Residue replacements in a minibinder designed against deoxyuridine 5'-triphosphate nucleotidohydrolase

The target was deoxyuridine 5'-triphosphate nucleotidohydrolase from Alphaproteobacteria.

Target sequence: MTQPPSPAIRFLRLDGNTDLPIPTYATAGAAGFDLRAAVPAGEPTVLLPGQRLLVPVGFAVALPPGLEMQVRPRSGLAVNHGVTVLNSPGTVDCDYRGPLAVCLINLGSEPFPIRRGDRIAQAIIAPAPQYPLVEAESLDATERGEGGFGSTGLS

Starting binder sequence: QKKLSESQQKNMKKYFEQMARYLQELIKKASGEHKKEAKRMYRELMEFLKNGKYREAQKMAIELYQFLKNQ

In silico complex, binder last:
């Protein structure tokens, strides 16, 4: 019998990322960890209002089976700049081995500079169980029945 | 200078095309001498893009956006 592998989120540093640290949890109680922009150093990459850009993170990731990574906006960018993750929460499957990237969108009114190393999103690790998907000829009856959307009353 | 990956290069090109279309729409809303100057700046932006001068294109796009905003 083989022992289960150690549960860890493994980051593979990609070519062109010789300097950015792997993500870390900011506190012991942090739900997630920040993702940093792996754009070229020097002059910023600027995201104009209404525009979107797929921003590289500089790592690929391996998740243990049964988990997903969700890419979510940072609250400060959203509140202060109107910058968010267009496809939030972005799901990274446990068998995905391609580059991590963040689809940022600027819903604010000012150009938003993205500099190398800026924390542009956060990520959380969540359970993602997979159950068989089957076609049924009928569904079991319930008290709610076909009456979703508050049909059992408000009071 | 370290080159972007092929995937990243395609992504940046798509971003610049998207940005150019957006700026063109803003120019349509301008009028008079302001619009004439904006069109001149847009032509310069498109020349930078045509010649693959993406740093210069970004700089011009920001200037053009700010010019249009200050009408």
């Amino acid at each position: 019998m083989t022992q289960p592998p150690s549960p860890a989120i493994r980051f593979l540093r990609l070519d062109g990322n010789t300097d950015l640290p792997i993500p870390t949890y900011a506190t012991a109680g942090a739900a997630g960890f920040d993702l940093r922009a792996a754009v070229p150093a020097g002059e910023p990459t600027v995201l104009l209002p209404g525009q979107r850009l797929l921003v590289p993170v500089g790592f690929a990731v391996a998740l243990p089976p049964g988990l997903e990574m969700q890419v979510r906006p940072r609250s400060g960018l959203a509140v202060n700049h109107g910058v968010t993750v267009l496809n939030s929460p972005g799901t990274v499957d446990c068998d995905y081995r391609g580059p991590l990237a963040v689809c940022l969108i600027n819903l604010g009114s000012e150009p938003f500079p993205i500099r190398r190393g800026d924390r542009i999103a956060q990520a959380i690790i969540a359970p993602a169980p997979q159950y068989p998907l089957v076609e049924a000829e009928s569904l079991d009856a319930t008290e709610r029945g076909e009456g979703g959307f508050g049909s059992t009353g408000l009071s | 200078q370290k080159k972007l990956s092929e995937s990243q290069q395609k992504n940046m090109k798509k971003y610049f095309e998207q940005m150019a279309r957006y700026l063109q729409e803003l120019i349509k809303k301008a009028s008079g001498e302001h619009k004439k100057e904006a069109k001149r700046m847009y032509r310069e932006l498109m020349e930078f893009l045509k010649n693959g001068k993406y740093r210069e294109a970004q700089k011009m796009a920001i200037e053009l956006y700010q010019f249009l905003k200050n009408q």

All structures and binding effects described here were predicted by computation, and none was measured.

In round 1, the replacement Q18W in the binder's first helix gave a far poorer predicted binder than the starting design, which remained the reference (the best design so far). Q18 had hydrogen-bonded to target Q51 and R52, including the R52 backbone, and rested against R52. The tryptophan variant could not be placed reliably on the target, so its contacts were unknown. The large indole ring may not have fitted this polar site.

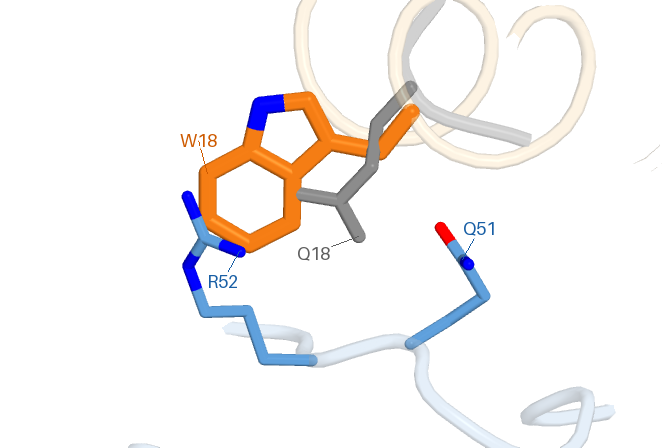
Q18W laid onto the earlier pose near target Q51 and R52, with the old side chain in gray, the new one in orange and target residues in blue. Dashes in these pictures mark polar contacts in a single prediction; a bond that most other predictions lack is treated as absent in the text.

Round 2 introduced N11F, also in the first helix, and the design became far more likely to bind, by the model. N11 had touched target L54 and hydrogen-bonded to its backbone, whereas F11 lay against target V39, P40, T45, L53 and P56. Covering this largely nonpolar patch probably outweighed the lost bond. The binder also shifted, bringing its Q8 and M12 onto target P40 and its Y15 onto T45. Binder Y15 lost its contact with target L47 and its bond to the L48 backbone, and binder Q18 its bond to Q51. This variant became the reference.

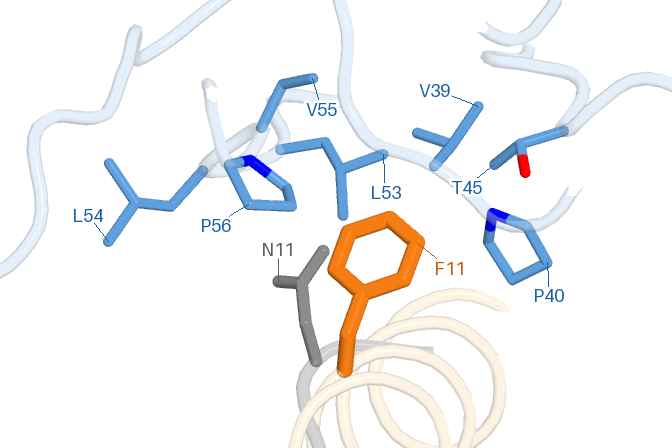
N11F near target V39, P40, T45 and L53 to P56, with the old binder laid onto the new pose.

Q8E, in round 3, produced a better predicted binder and was carried forward. Like the glutamine before it, this first-helix glutamate rested on target P40, but it also formed a salt bridge with target R116. The gain plausibly came from adding a complementary charge without changing the side chain's length.

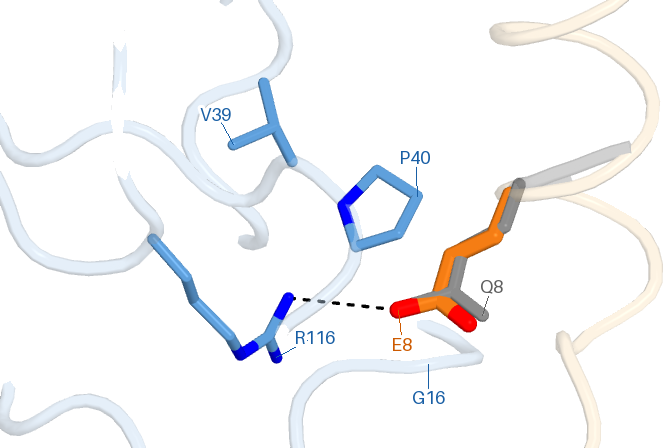
Q8E near target P40 and R116.

Round 4 shortened that side chain with E8D, leaving predicted binding essentially unchanged, and the reference kept E8. D8 still touched target P40 but no longer bridged to R116. The bridge itself thus seemed dispensable, and a negative charge near the arginine may have been enough.

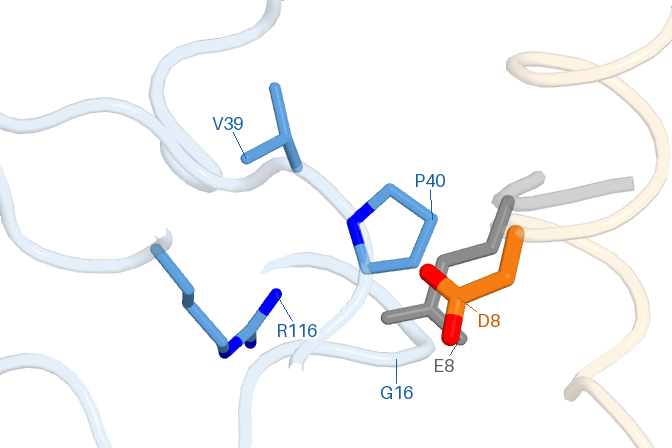
E8D near target P40 and R116.

With Y65L in round 5, the design was less likely to bind, by the model, and Y65 was retained. From the binder's third helix, the tyrosine had spanned target L48 and P49, while leucine reached only L48. The broad ring presumably covered this nonpolar loop more fully.

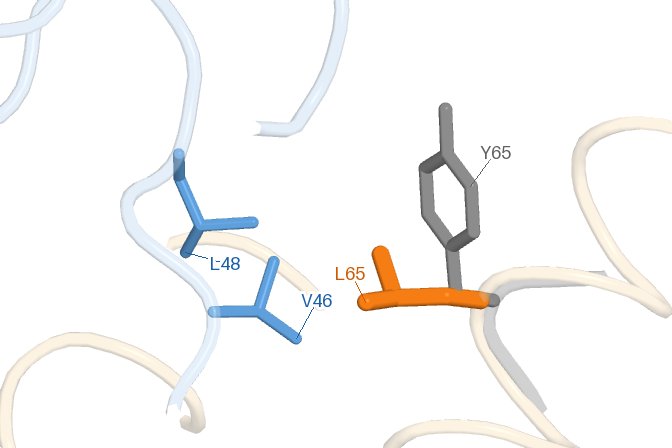
Y65L near target V46 and L48, with the old binder laid onto the new pose.

Round 6 tested F11I, which yielded a far poorer predicted binder and was dropped. Of the target patch that F11 had covered, I11 touched only P56. Binder S7 also lost a hydrogen bond to the backbone of target D15, and binder E8 its bridge to R116. Hydrophobicity alone was evidently insufficient, and the shorter, branched side chain seemed unable to match the ring's reach.

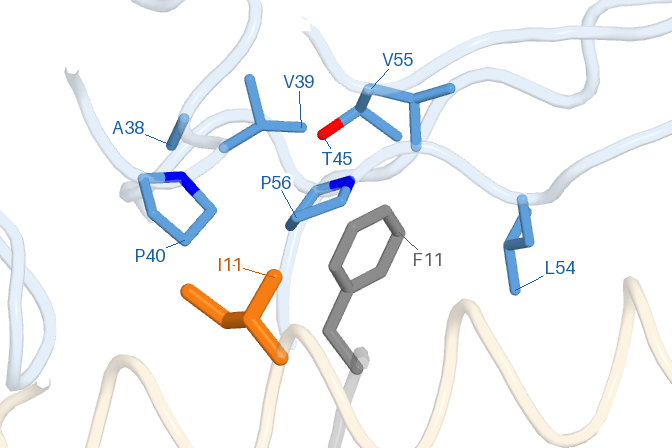
F11I near target V39, P40, T45 and P56.

Round 7 combined F11T with Y65L, and the model made this variant far less likely to bind than the reference, which stood. T11 had no lasting contact with the target, and L65 touched target V46 instead of L48 and P49. In a shifted pose, binder L4 and E8 left target P40 and binder S7 lost its bond to D15, although binder Q18 gained contact with Q51 and binder M19 with V46. Y65L alone had cost less, suggesting that the small, polar threonine added to the damage.

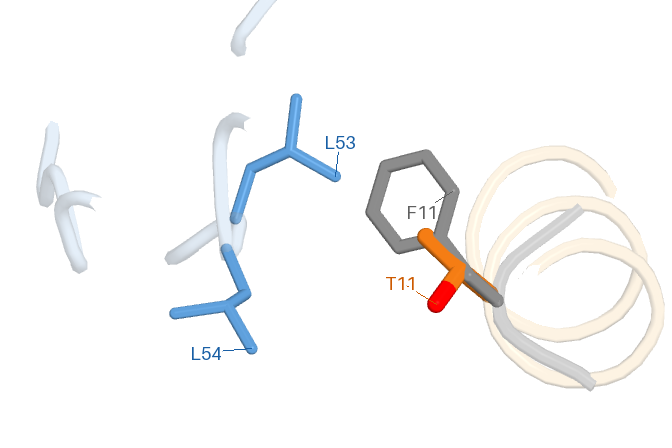
F11T near target L53 and L54, with the old binder laid onto the new pose.

R55N, in round 8, gave neither a better nor a poorer predicted binder and was not adopted. R55, in the third helix, had leaned on target E43, which the shorter asparagine only grazed. Meanwhile, binder Q18 gained a hydrogen bond to the backbone of target R52. The E43 contact was either minor or offset by that bond.

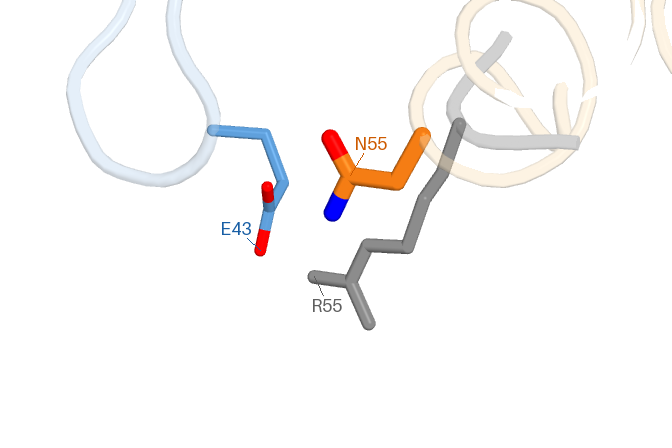
R55N near target E43.

A poorer predicted binder resulted from Y15Q in round 9, so the reference kept its tyrosine. Y15, in the first helix, had lain against target T45, V46 and L53 and hydrogen-bonded to the V46 backbone. Glutamine preserved the bond and the T45 and L53 contacts, but not the packing against V46. Binder Q58 lost its bonds to the target backbone at P44 and V46, and binder R55 left E43. New contacts from binder M12, L23 and Y54 to target E43, L48 and P44, respectively, did not compensate. The ring therefore appeared to matter beyond the hydrogen bond it carried.

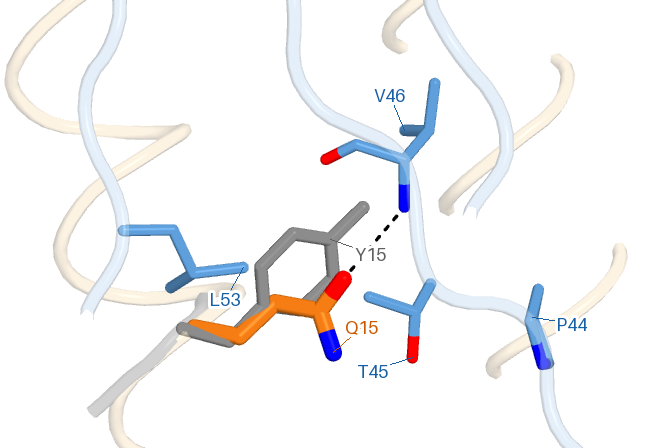
Y15Q near target P44, T45, V46 and L53.

In round 10, Y15N made the design less likely to bind, by the model, and was discarded. N15 touched only target L53, giving up T45 and V46 along with the backbone bond, while binder Q58 picked up contact with T45. Neither amide had substituted for tyrosine, consistent with a site that favored a large ring against the target strands.

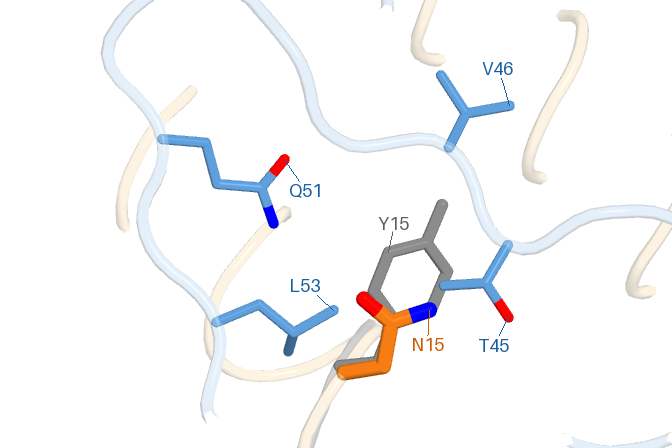
Y15N near target T45, V46, Q51 and L53.

Round 11 brought Y22V, a better predicted binder that became the reference. Y22, in the first helix, had touched target L48 and Q51 and hydrogen-bonded to the P49 backbone, whereas valine retained only the Q51 contact. However, the backbone of binder Y15 gained a hydrogen bond to target Q51, and binder L23 met L48. Removing bulk may have let the helix settle more favorably, even though binder S7 lost its bond to target D15 and binder E8 its bridge to R116.

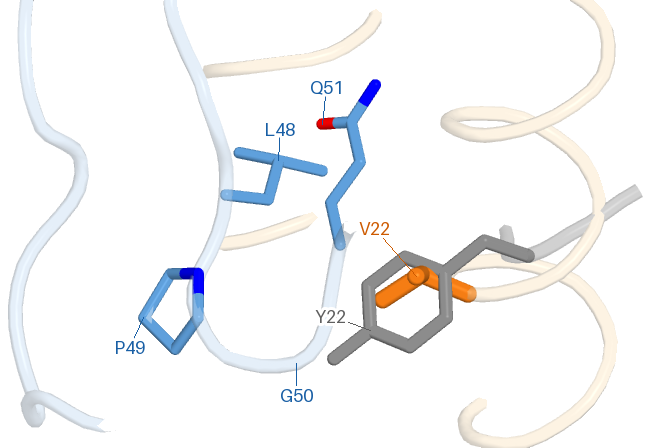
Y22V near target L48, P49, G50 and Q51.

Q58F, in round 12, left the design far less likely to bind, by the model, and was not kept. From the third helix, Q58 had touched target V46 and hydrogen-bonded to the backbone at P44 and V46. Phenylalanine lay against P44 and T45 but could make neither bond, and probably covered polar backbone groups without giving them a partner.

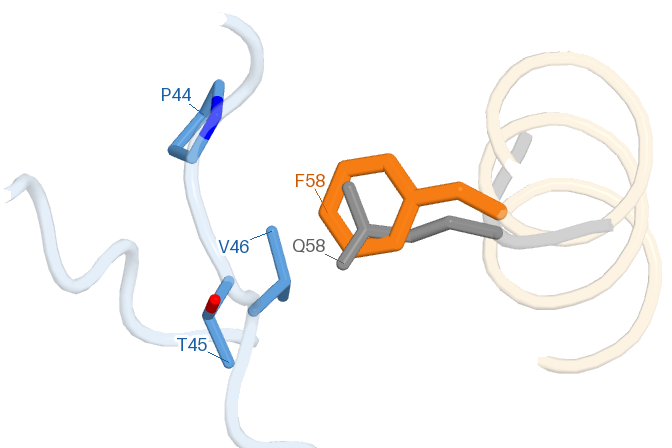
Q58F near target P44, T45 and V46.

Round 13 tested E56D, with no appreciable effect on predicted binding or change of reference. Neither side chain at this third-helix position made lasting contact with the target, and the replacement conserved the charge.

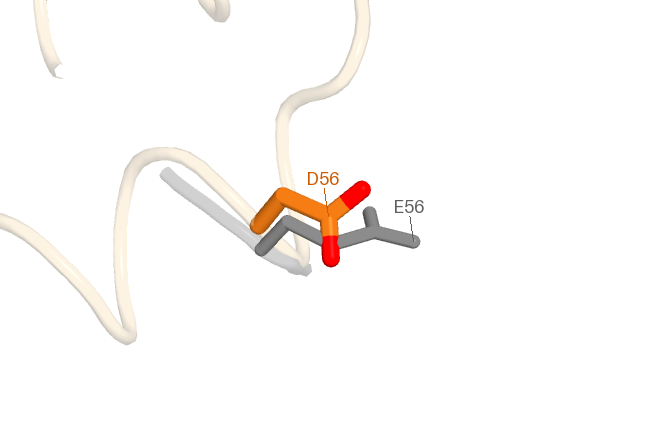
E56D, with no target residue close enough to be drawn.

Y15P made a far poorer predicted binder in round 14 and was set aside. P15 kept contact with target L53 and the bond from its own backbone to target Q51, but lost T45 and V46, including the bond to the V46 backbone. Proline also lacks the backbone NH that supports a helix, which may explain why it cost more than either amide.

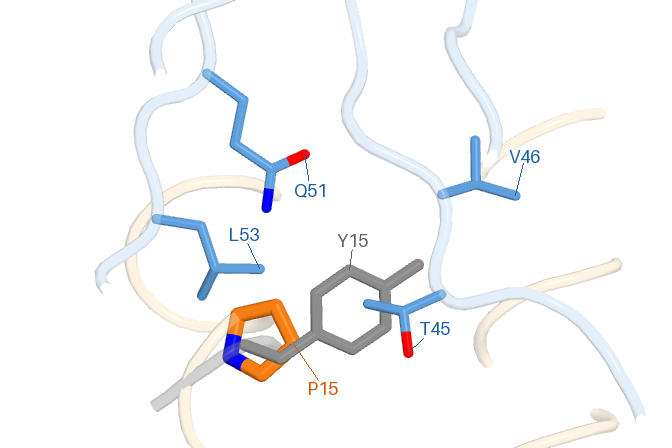
Y15P near target T45, V46, Q51 and L53.

After Q58E in round 15, the design was less likely to bind, by the model, and glutamine stayed. E58 touched target P44 and V46 and kept the bond to the V46 backbone, but lost the bond to P44. A charged carboxylate cannot donate a hydrogen bond to a backbone carbonyl. Taken with Q58F, this suggested that the donor group of glutamine mattered here.

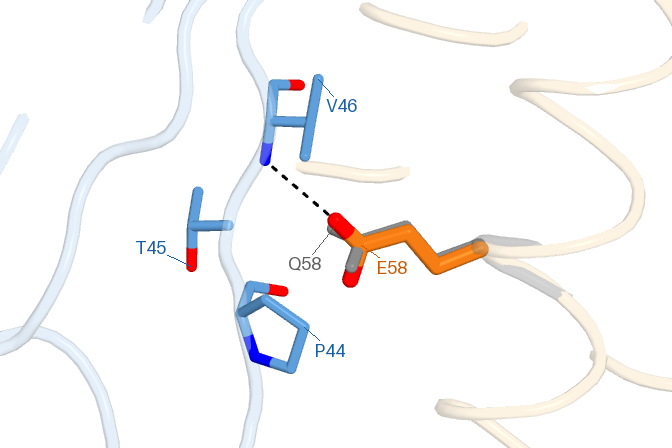
Q58E near target P44, T45 and V46.

S7N, in round 16, was about as likely to bind as the reference, by the model, and was not carried forward. Serine and asparagine at this first-helix position both merely brushed target D15, so the interface had little to gain or lose.

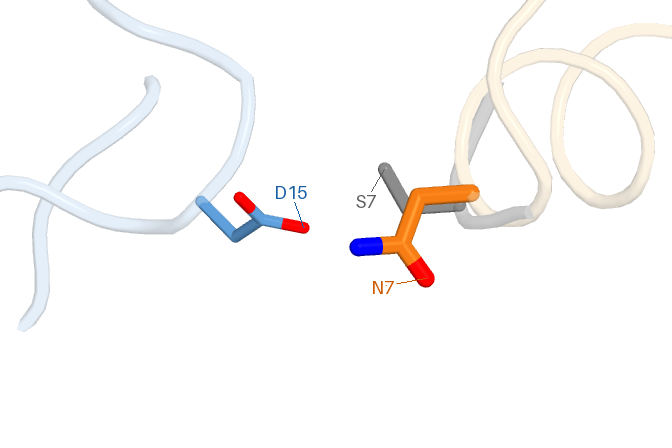
S7N near target D15.

Round 17 paired S7R with Q18S, giving a better predicted binder and a new reference. R7 reached target L14, whereas serine had only skimmed D15. Q18 had by then been in marginal contact with target Q51 and R52, but S18 sat against Q51 and hydrogen-bonded to it and to the R52 backbone. Binder E8 and R55 formed salt bridges with target R116 and E43, respectively, while binder Q58 lost its bond to V46. A small hydroxyl side chain may have suited the polar strand, but neither replacement was tested alone, so the gain could not be assigned.

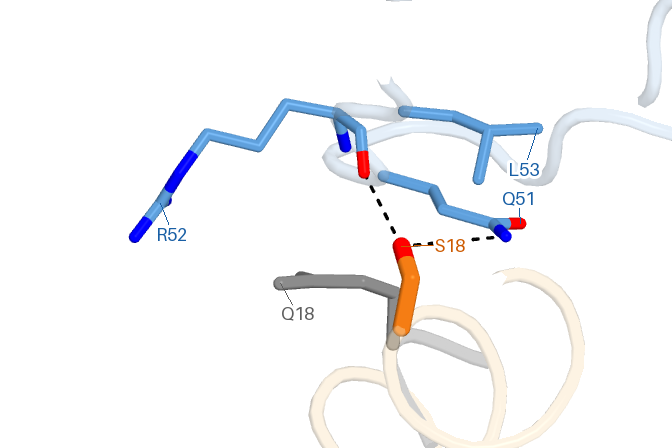
Q18S near target Q51, R52 and L53.

In round 18, F11Y and S18L together gave a far poorer predicted binder, and neither was kept. Y11 held target L53 and P56 but lost V39, P40 and T45, while L18 touched target R52 without the hydrogen bonds of serine. Binder L4, R7 and E8 lost their interactions with target P40, L14 and R116, respectively, although binder Q58 regained its bond to V46. The added hydroxyl may have fitted the nonpolar patch badly, and leucine may have been ill suited to the polar strand, but their effects could not be separated.

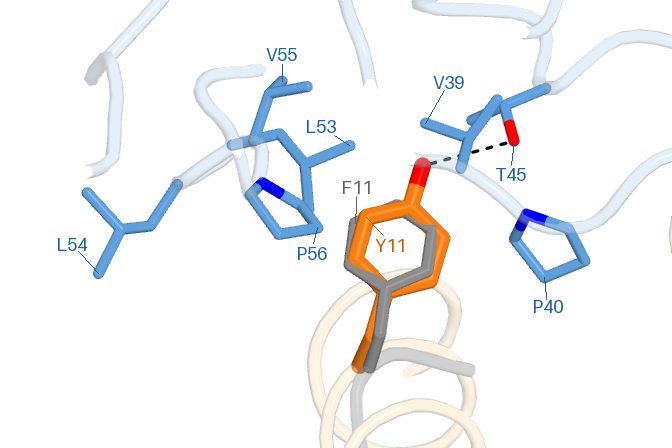
F11Y near target V39, P40, T45, L53 and P56.

The best design overall came from round 17 and carried S7R, Q8E, N11F, Q18S and Y22V. It was a far better predicted binder than the starting design, with a confidently modelled interface.

Final binder sequence: QKKLSEREQKFMKKYFESMARVLQELIKKASGEHKKEAKRMYRELMEFLKNGKYREAQKMAIELYQFLKNQ

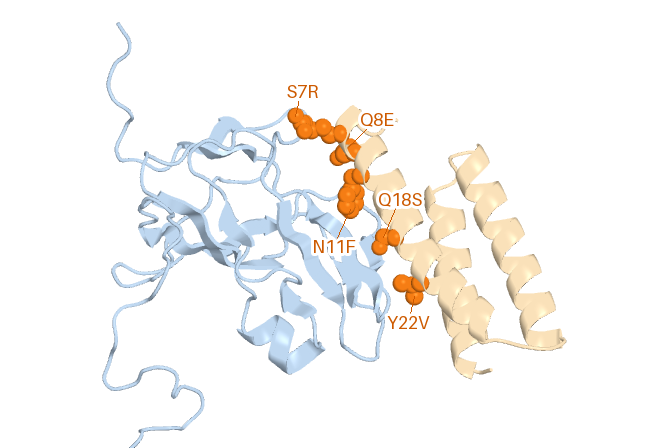
The whole final complex, with the target in pale blue, the binder in pale orange and side chains that differ from the start as orange spheres.

Overall, the predictions favored an interface carried by binder positions 11, 15, 58 and 65. Phenylalanine at 11 covered target V39, P40, T45, L53 and P56, and tyrosine at 15 combined packing on T45, V46 and L53 with a bond to the V46 backbone. Glutamine at 58 bonded to the target backbone at P44, and tyrosine at 65 covered the target's L48 and P49 loop. The model also preferred an acidic residue at binder position 8, near target R116, and valine over tyrosine at 22. Serine at 18 and arginine at 7 were supported only as a pair, and the conservative change at 56 and the shortening at 55 mattered little. The predictions argued against smaller side chains at 11, 15 and 65, especially proline at 15, against phenylalanine or glutamate at 58, and against tryptophan at 18. Tyrosine at 11 and leucine at 18 were disfavored in combination.